The target is CCR4-NOT transcription complex subunit 9-like, from Manihot esculenta.

Target sequence: MHHESLRRSSLVVLEALVKVDDAKVIGFFLKYDMITSFLNCMEFGGALSRTTATFIVHRILLNKDVLSHCDQAGRFLDILRRLELMINKLAKDGSLAEDTRKQLLKQIILCYHRLSENPSAYAKLRNRLPKELRDSSFTDILHVNFKGFTFTVRV

Starting minibinder sequence: MRDKEEEEFYERLYAFAVKSIKELRRWFYELMEAFEKEVAEFRKKSGGKKPSPSDLLAIFEKQLSKFFEKFIEPFLKENGLSVEFIRILFERR

The predicted pose of the binder on its target:
């Protein structure tokens, strides 16, 4: 069983596919609620697989129909729970390469930013923002503005 | 080392996917058709019941594996990589 290698390879190929914003592909993901598959990869992959899956999820969330579907299907809390778990793990993982840590954090922040643009998701998000984004866990990487819900990665 | 070689593999794979985007889209449309066929077969066997989210995930992962197998063969040929090279990189136990 070579799940991680196959998982990462498949995600790399899907990354290229999702970047072209093919409406048939996005419509397929919406019709069958396939965002759950990508959420699983975000939570259970190796660091680079989680980064790519998070990029894919962010890209899919940019689509208005996906956000509306997530709202109607009650998916926002599950997405927020998974993002929170990823932040908690990222804060604790001292063995991760700095570039990989920055890349994953960047994609997570982009997901939070996109979700904050939806009023229903924002209401839930204000009550679930991980402490690690507000404390000193990532001060070497982040500039954080909680009023504007703005995060930037230090370069 | 192995990490650098592995990273180069994924960079080549991504570049190949971008270069071959028309073929990639066509193969993914085939995945979508096969997925919908398998969902229809599931409903027929279950007396019309909808697949659960976990059933849909299993069907999708099965079809994704088949899609990737189609994709990987021409990638290996174009990059001068063998099945043995893949085994060495990904199947070390």
């Amino acid at each position: 069983m070579h799940h991680e290698s196959l998982r990462r390879s498949s995600l790399v190929v899907l990354e290229a596919l999702v970047k072209v914003d093919d409406a048939k592909v996005i419509g397929f993901f919406l019709k069958y609620d396939m965002i759950t598959s990508f959420l699983n990869c975000m939570e259970f992959g190796g660091a680079l697989s989680r980064t790519t899956a998070t990029f894919i999820v962010h890209r899919i969330l940019l689509n208005k129909d996906v956000l509306s579907h997530c709202d109607q299907a009650g998916r926002f809390l599950d997405i927020l729970r998974r993002l929170e778990l990823m932040i908690n793990k990222l804060a604790k993982d001292g063995s991760l390469a700095e570039d990989t840590r920055k890349q994953l954090l960047k994609q997570i922040i982009l997901c939070y930013h996109r979700l904050s643009e939806n009023p229903s998701a924002y209401a839930k998000l204000r009550n679930r923002l991980p402490k690690e984004l507000r404390d000193s866990s990532f001060t070497d990487i982040l500039h954080v503005n909680f009023k504007g819900f703005t995060f930037t990665v230090r370069v | 080392m192995r990490d650098k070689e592995e990273e180069e593999f994924y960079e080549r794979l991504y570049a190949f996917a971008v270069k071959s985007i028309k073929e990639l889209r066509r193969w993914f449309y085939e995945l979508m058709e096969a997925f919908e066929k398998e969902v229809a077969e599931f409903r027929k066997k279950s007396g019309g019941k909808k697949p659960s989210p976990s059933d849909l995930l299993a069907i999708f992962e099965k079809q994704l594996s088949k899609f990737f197998e189609k994709f990987i063969e021409p990638f290996l040929k174009e990059n001068g990589l063998s099945v043995e090279f893949i085994r060495i990189l990904f199947e070390r136990r």

All structures here are computed, and every effect on binding is a prediction that no experiment has tested.

## Round 1: Y14F+F60M

The starting binder is the first template. Its Y14, in helix 1, lies against target V12, E15 and A16 and hydrogen-bonds to K19; its F60, in helix 2, meets target F28 and M34. What does Y14F+F60M do to binding?

Predicted binding barely changes, and the template stays. F14 trades the hydrogen bond for packing against target K19, while M60 keeps both partners. Hydrophobic contact seems sufficient at both positions.

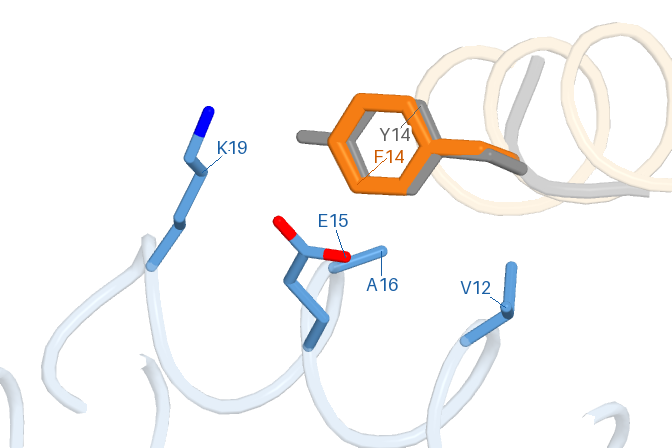
Y14F beside target V12, E15, A16 and K19, with old side chains gray, new ones orange and target residues blue in all close-ups. The close-ups each come from a single predicted structure, whose polar contacts are dashed; the text follows the consensus of the predictions, so the two can differ.

## Round 2: R25Q+P53Q+R93S

Binder R25, in helix 1, forms a salt bridge with target D22. P53 in helix 2 and the terminal R93 have no lasting contacts. Does R25Q+P53Q+R93S weaken binding?

No, predicted binding is stronger, and this becomes the template. Q25 hydrogen-bonds to target D22, Q53 to the backbone of target Y32 and D33, and S93 grazes target H2. Binder L56 also picks up target Y32. Glutamine can donate side-chain hydrogen bonds where proline cannot, which may help, though no substitution is isolated.

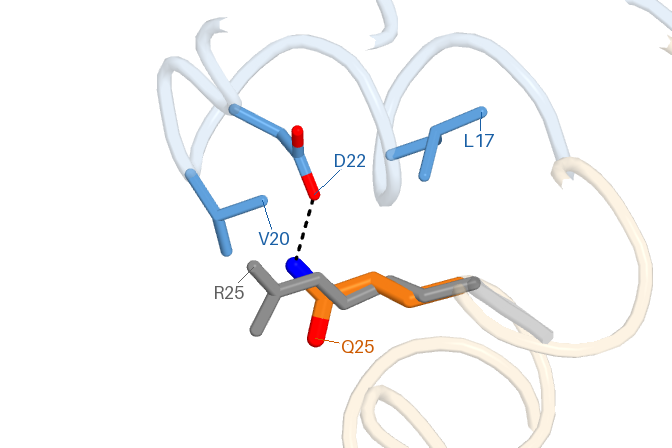
R25Q with target L17, V20 and D22.

## Round 3: L13V+L64K

Binder L13, in helix 1, covers target S9, V12 and V13, and L64, in helix 2, touches target S10. Does L13V+L64K improve binding?

No, the model predicts worse binding. The binder's V13 reaches only target V12, and K64 finds no stable partner. Shortening one leucine and swapping the other for a charge probably leaves this largely nonpolar surface poorly covered.

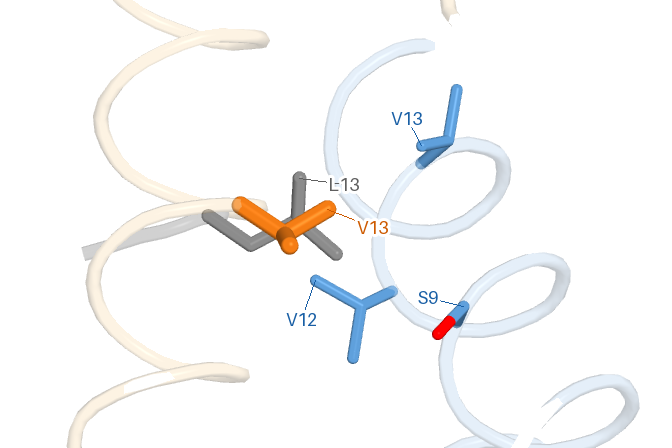
L13V with target S9, V12 and V13.

## Round 4: F28V+M32L

In helix 1, binder F28 spans target L14, L17, V25 and F29, while M32 rests against target K24 and F28. How would binding shift with F28V+M32L?

It would likely weaken. V28 retains only target L17, L32 only target F28, and binder Q53 loses its backbone hydrogen bonds. Valine seems too small for the hydrophobic patch that the ring fills.

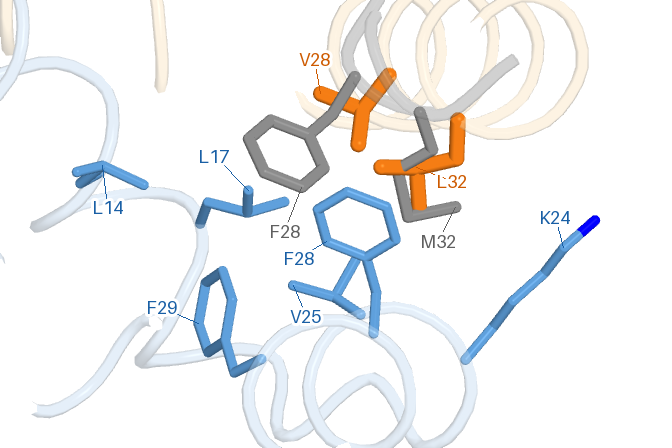
F28V+M32L with target L14, L17, K24, V25, F28 and F29.

## Round 5: Y10I+E91R

Binder Y10, in helix 1, lies against target R8 and S9; E91, in the tail, has no regular partner. What follows from Y10I+E91R?

Predicted binding strengthens, so both substitutions enter the template. I10 keeps those contacts and adds target V12, and binder L24 gains target A16. R91 makes no lasting contact. A compact, branched side chain may seat helix 1 better, but the charge reversal could also contribute.

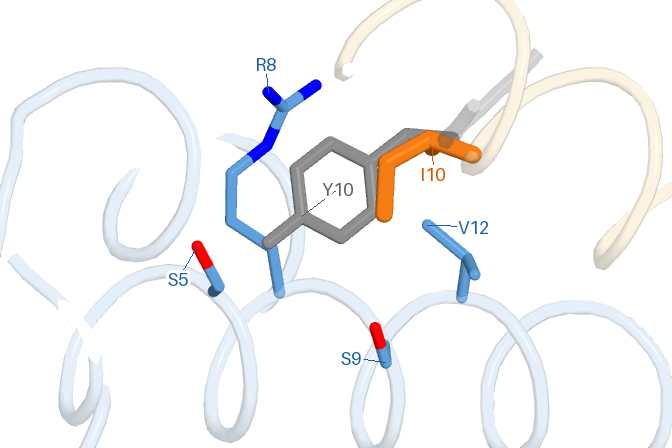
Y10I with target S5, R8, S9 and V12.

## Round 6: E6I+E78D+F90L

Binder E6, in helix 1, hydrogen-bonds to target S5 and pairs with R8. Binder E78, in helix 2, has no steady partner, and F90, in helix 3, meets target L6. Is E6I+E78D+F90L a weaker binder?

Yes, in the prediction. I6 only brushes target R8, L90 scarcely reaches target L6, and D78 remains unengaged. Losing the polar bonds, the ring's reach or both could account for this.

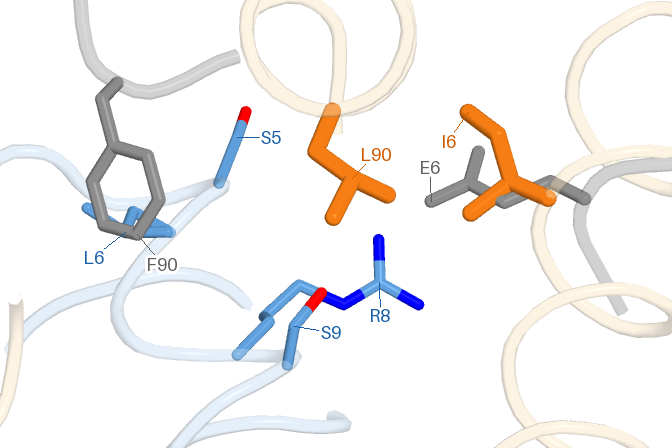
F90L and E6I near target S5, L6, R8 and S9, with the old binder overlaid on the new pose.

## Round 7: E6I+F28W

Binder E6 bonds with target S5 and R8, and binder F28 now contacts target L17, V25 and F29. Does E6I+F28W bind better?

No, it is predicted to bind worse. I6 just grazes target S5. W28 adds target L14, but binder Q53 loses target D33, and binder L57 loses target M34 and T36. The larger ring may disturb the seating of helix 2.

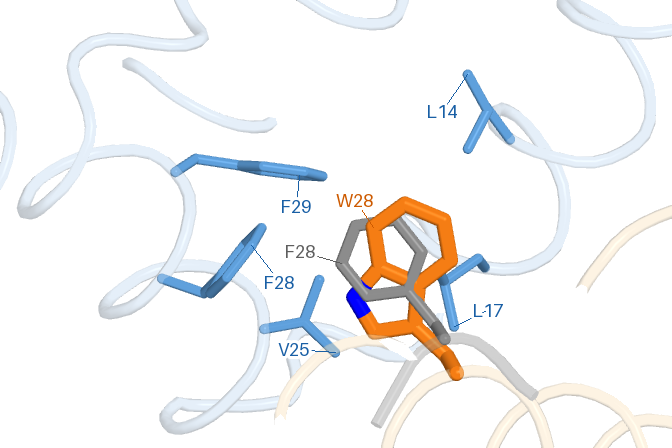
F28W with target L14, L17, V25, F28 and F29.

## Round 8: F28M+M32F+F35Y

Along helix 1, binder F28 meets target L17, V25 and F29, M32 meets target K24 and F28, and F35 meets target F28 and Y32. How would binding respond to F28M+M32F+F35Y?

It would likely weaken greatly. The binder shifts position: M28 holds only target L17, F32 touches target F28 and Y32, and Y35 keeps only target Y32. Redistributing bulk along this face probably spoils the fit.

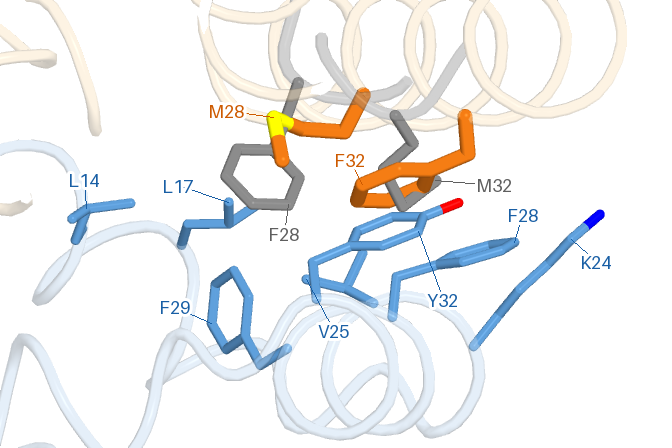
F28M and M32F with target L14, L17, K24, V25, F28, F29 and Y32.

## Round 9: F35L+L64M

Binder F35 sits against target F28 and Y32, and binder L64 now touches target L14. What consequence does F35L+L64M have?

Predicted binding weakens. L35 keeps both partners, but M64 has no consistent contact. Leucine may fit the aromatic pair less snugly, and methionine, like lysine earlier, seems unable to fill the role of L64.

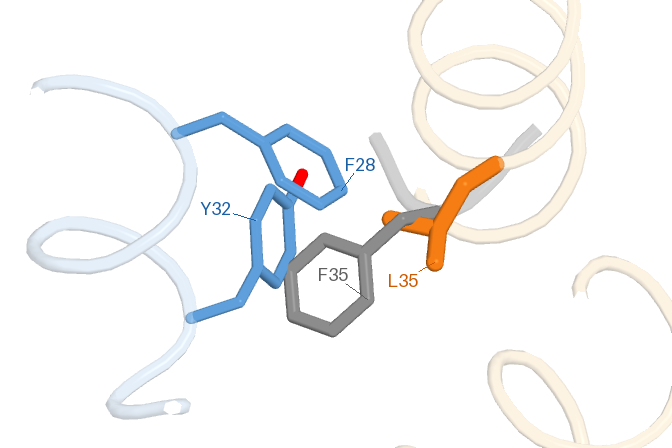
F35L with target F28 and Y32.

## Round 10: I21L+F71E

Binder I21, in helix 1, touches target V20, and F71, in helix 2, touches target V13. Does I21L+F71E make a weaker binder?

Yes, much weaker by prediction. L21 still meets target V20, but E71 loses the contact with target V13. Replacing a ring with a charge beside a hydrophobic residue is the likelier cause.

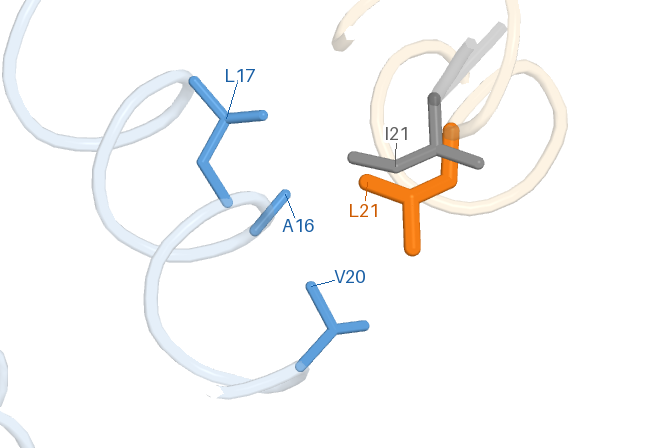
I21L with target A16, L17 and V20.

## Round 11: E7Q+R91H

Binder E7, in helix 1, forms a salt bridge with target R8, while R91 has no lasting contact. Does E7Q+R91H raise affinity?

No, predicted affinity falls. Q7 keeps a hydrogen bond to target R8, and H91 gains target H2. A neutral amide probably holds the arginine less well than an acid does.

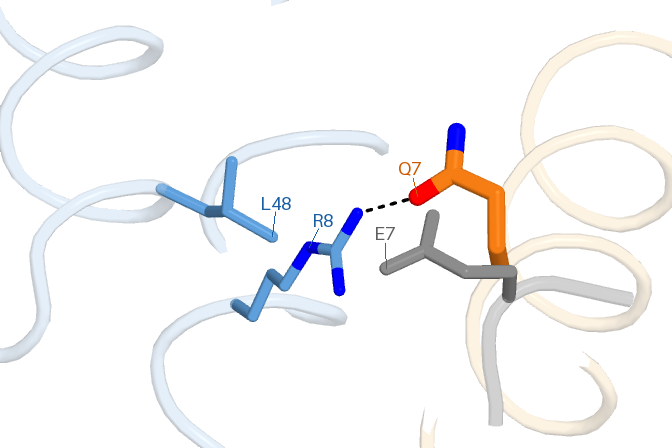
E7Q with target R8 and L48.

## Round 12: E7D+F28L+F71M

Binder E7 pairs with target R8, F28 covers target L17, V25 and F29, and F71 meets target V13. How would binding shift with E7D+F28L+F71M?

It would likely weaken sharply. D7 and M71 keep their partners, but L28 misses target F29, and binder L24 loses target V13, A16 and L17. Removing both rings may unsettle the hydrophobic center of the interface.

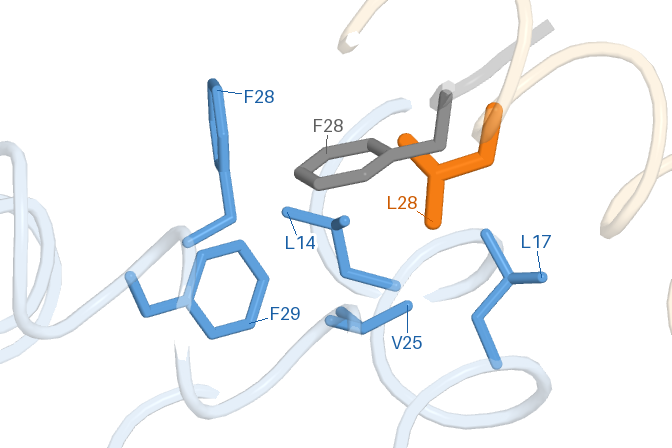
F28L with target L14, L17, V25, F28 and F29.

## Round 13: F35H+E36M+L56F

Binder F35 meets target F28 and Y32. Next to it, E36 forms a salt bridge with target K31 and a hydrogen bond with Y32, which binder L56 in helix 2 also touches. What does F35H+E36M+L56F do to binding?

Predicted binding becomes far weaker. H35 keeps its partners, M36 only packs against target Y32, and F56 hardly reaches it. Methionine cannot replace the acid's polar bonds, which probably explains part of the loss.

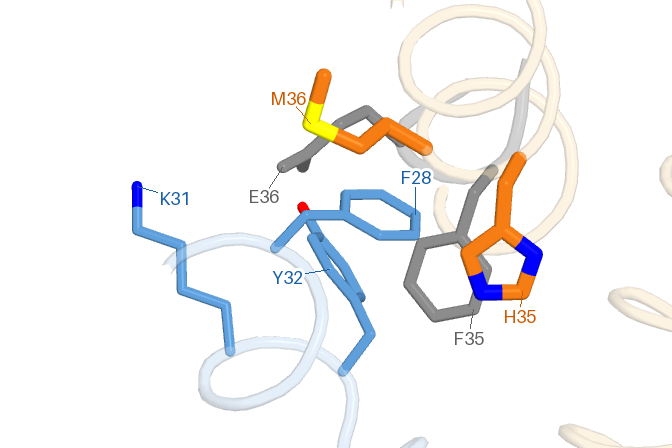
E36M and F35H with target F28, K31 and Y32.

## Round 14: E6I+L56K

Binder E6 bonds with target S5 and R8, and L56 leans on target Y32. Does E6I+L56K weaken binding?

No, predicted binding is about the same, and the template stays. I6 skims target S5, and K56 skims target Y32 and M34. The bonds of E6 appear dispensable, which points toward the other substitutions in rounds 6 and 7, unless K56 compensates here.

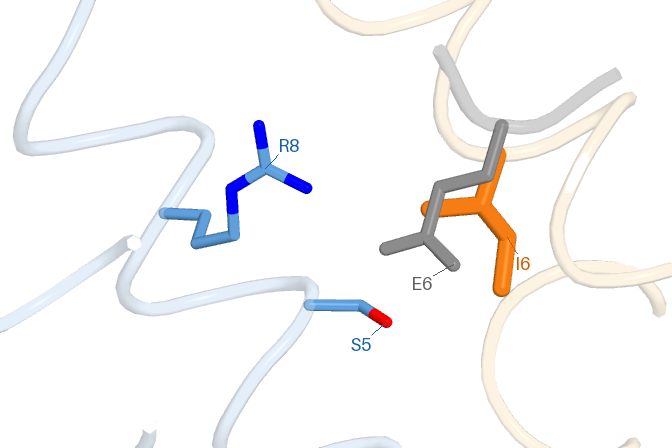
E6I with target S5 and R8.

## Round 15: E6V+F28L+L89V

Binder E6 engages target S5 and R8, F28 covers target L17, V25 and F29, and L89, in helix 3, lightly touches target H2, S5 and L6. Does E6V+F28L+L89V improve binding?

No, predicted binding is much worse. The binder moves, V6 only grazes target R8, V89 loses touch, and L28 again misses target F29. The repeated result makes F28L the main suspect.

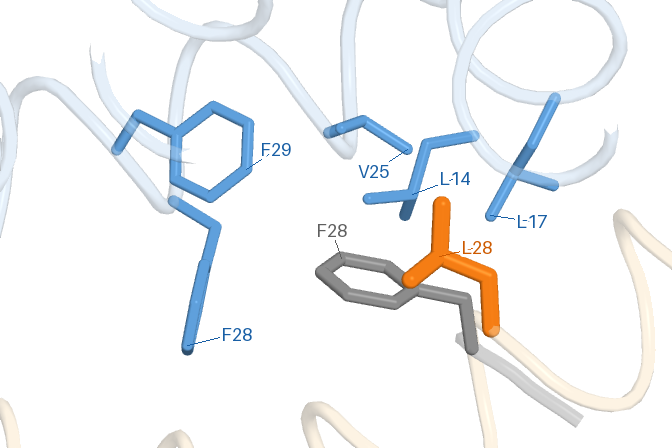
F28L with target L14, L17, V25, F28 and F29.

## Round 16: E7D+M32I

Binder E7 pairs with target R8, and M32 lies against target K24 and F28. How would binding shift with E7D+M32I?

It would probably stay about the same, so the template is kept. Both new residues preserve their contacts. The shorter acid seems adequate, suggesting that the ring substitutions mattered more in round 12.

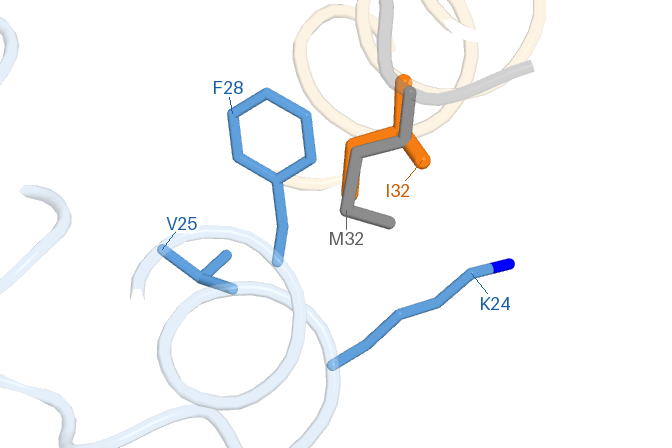
M32I with target K24, V25 and F28.

## What the target wants

The best design is the round 5 template, carrying Y10I+R25Q+P53Q+E91R+R93S, and it is predicted to bind far better than the start.

Final sequence: MRDKEEEEFIERLYAFAVKSIKELQRWFYELMEAFEKEVAEFRKKSGGKKPSQSDLLAIFEKQLSKFFEKFIEPFLKENGLSVEFIRILFRRS

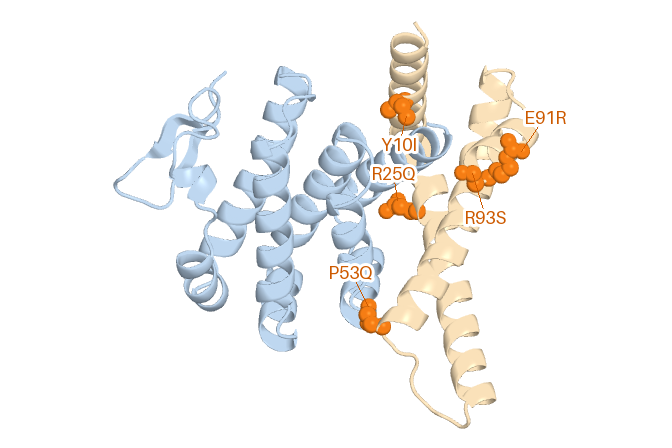
The final complex, with the target pale blue, the binder pale orange and side chains that differ from the start as orange spheres.

The predictions favor a continuous hydrophobic face on binder helices 1 and 2, though substitutions were always combined, so single-position preferences are inferences. The clearest is binder F28 against target L17, V25 and F29: every design with a smaller or larger residue there fares worse. Binder I10, L13, L24 and F71 cover the target surface around V12 and V13, L64 meets target L14, F35 meets target F28 and Y32, and F90 reaches target L6.

Around that face, the models favor an acid at binder position 7 for target R8, E36 for target K31 and Y32, Q25 for target D22, and Q53 for the backbone of target Y32 and D33. Binder positions 6 and 56 look more forgiving, and Y14F, M32I and F60M appear tolerated. The predictions argue against shrinking the central side chains, introducing charge at binder positions 64 or 71, and giving up the salt bridges at 7 and 36.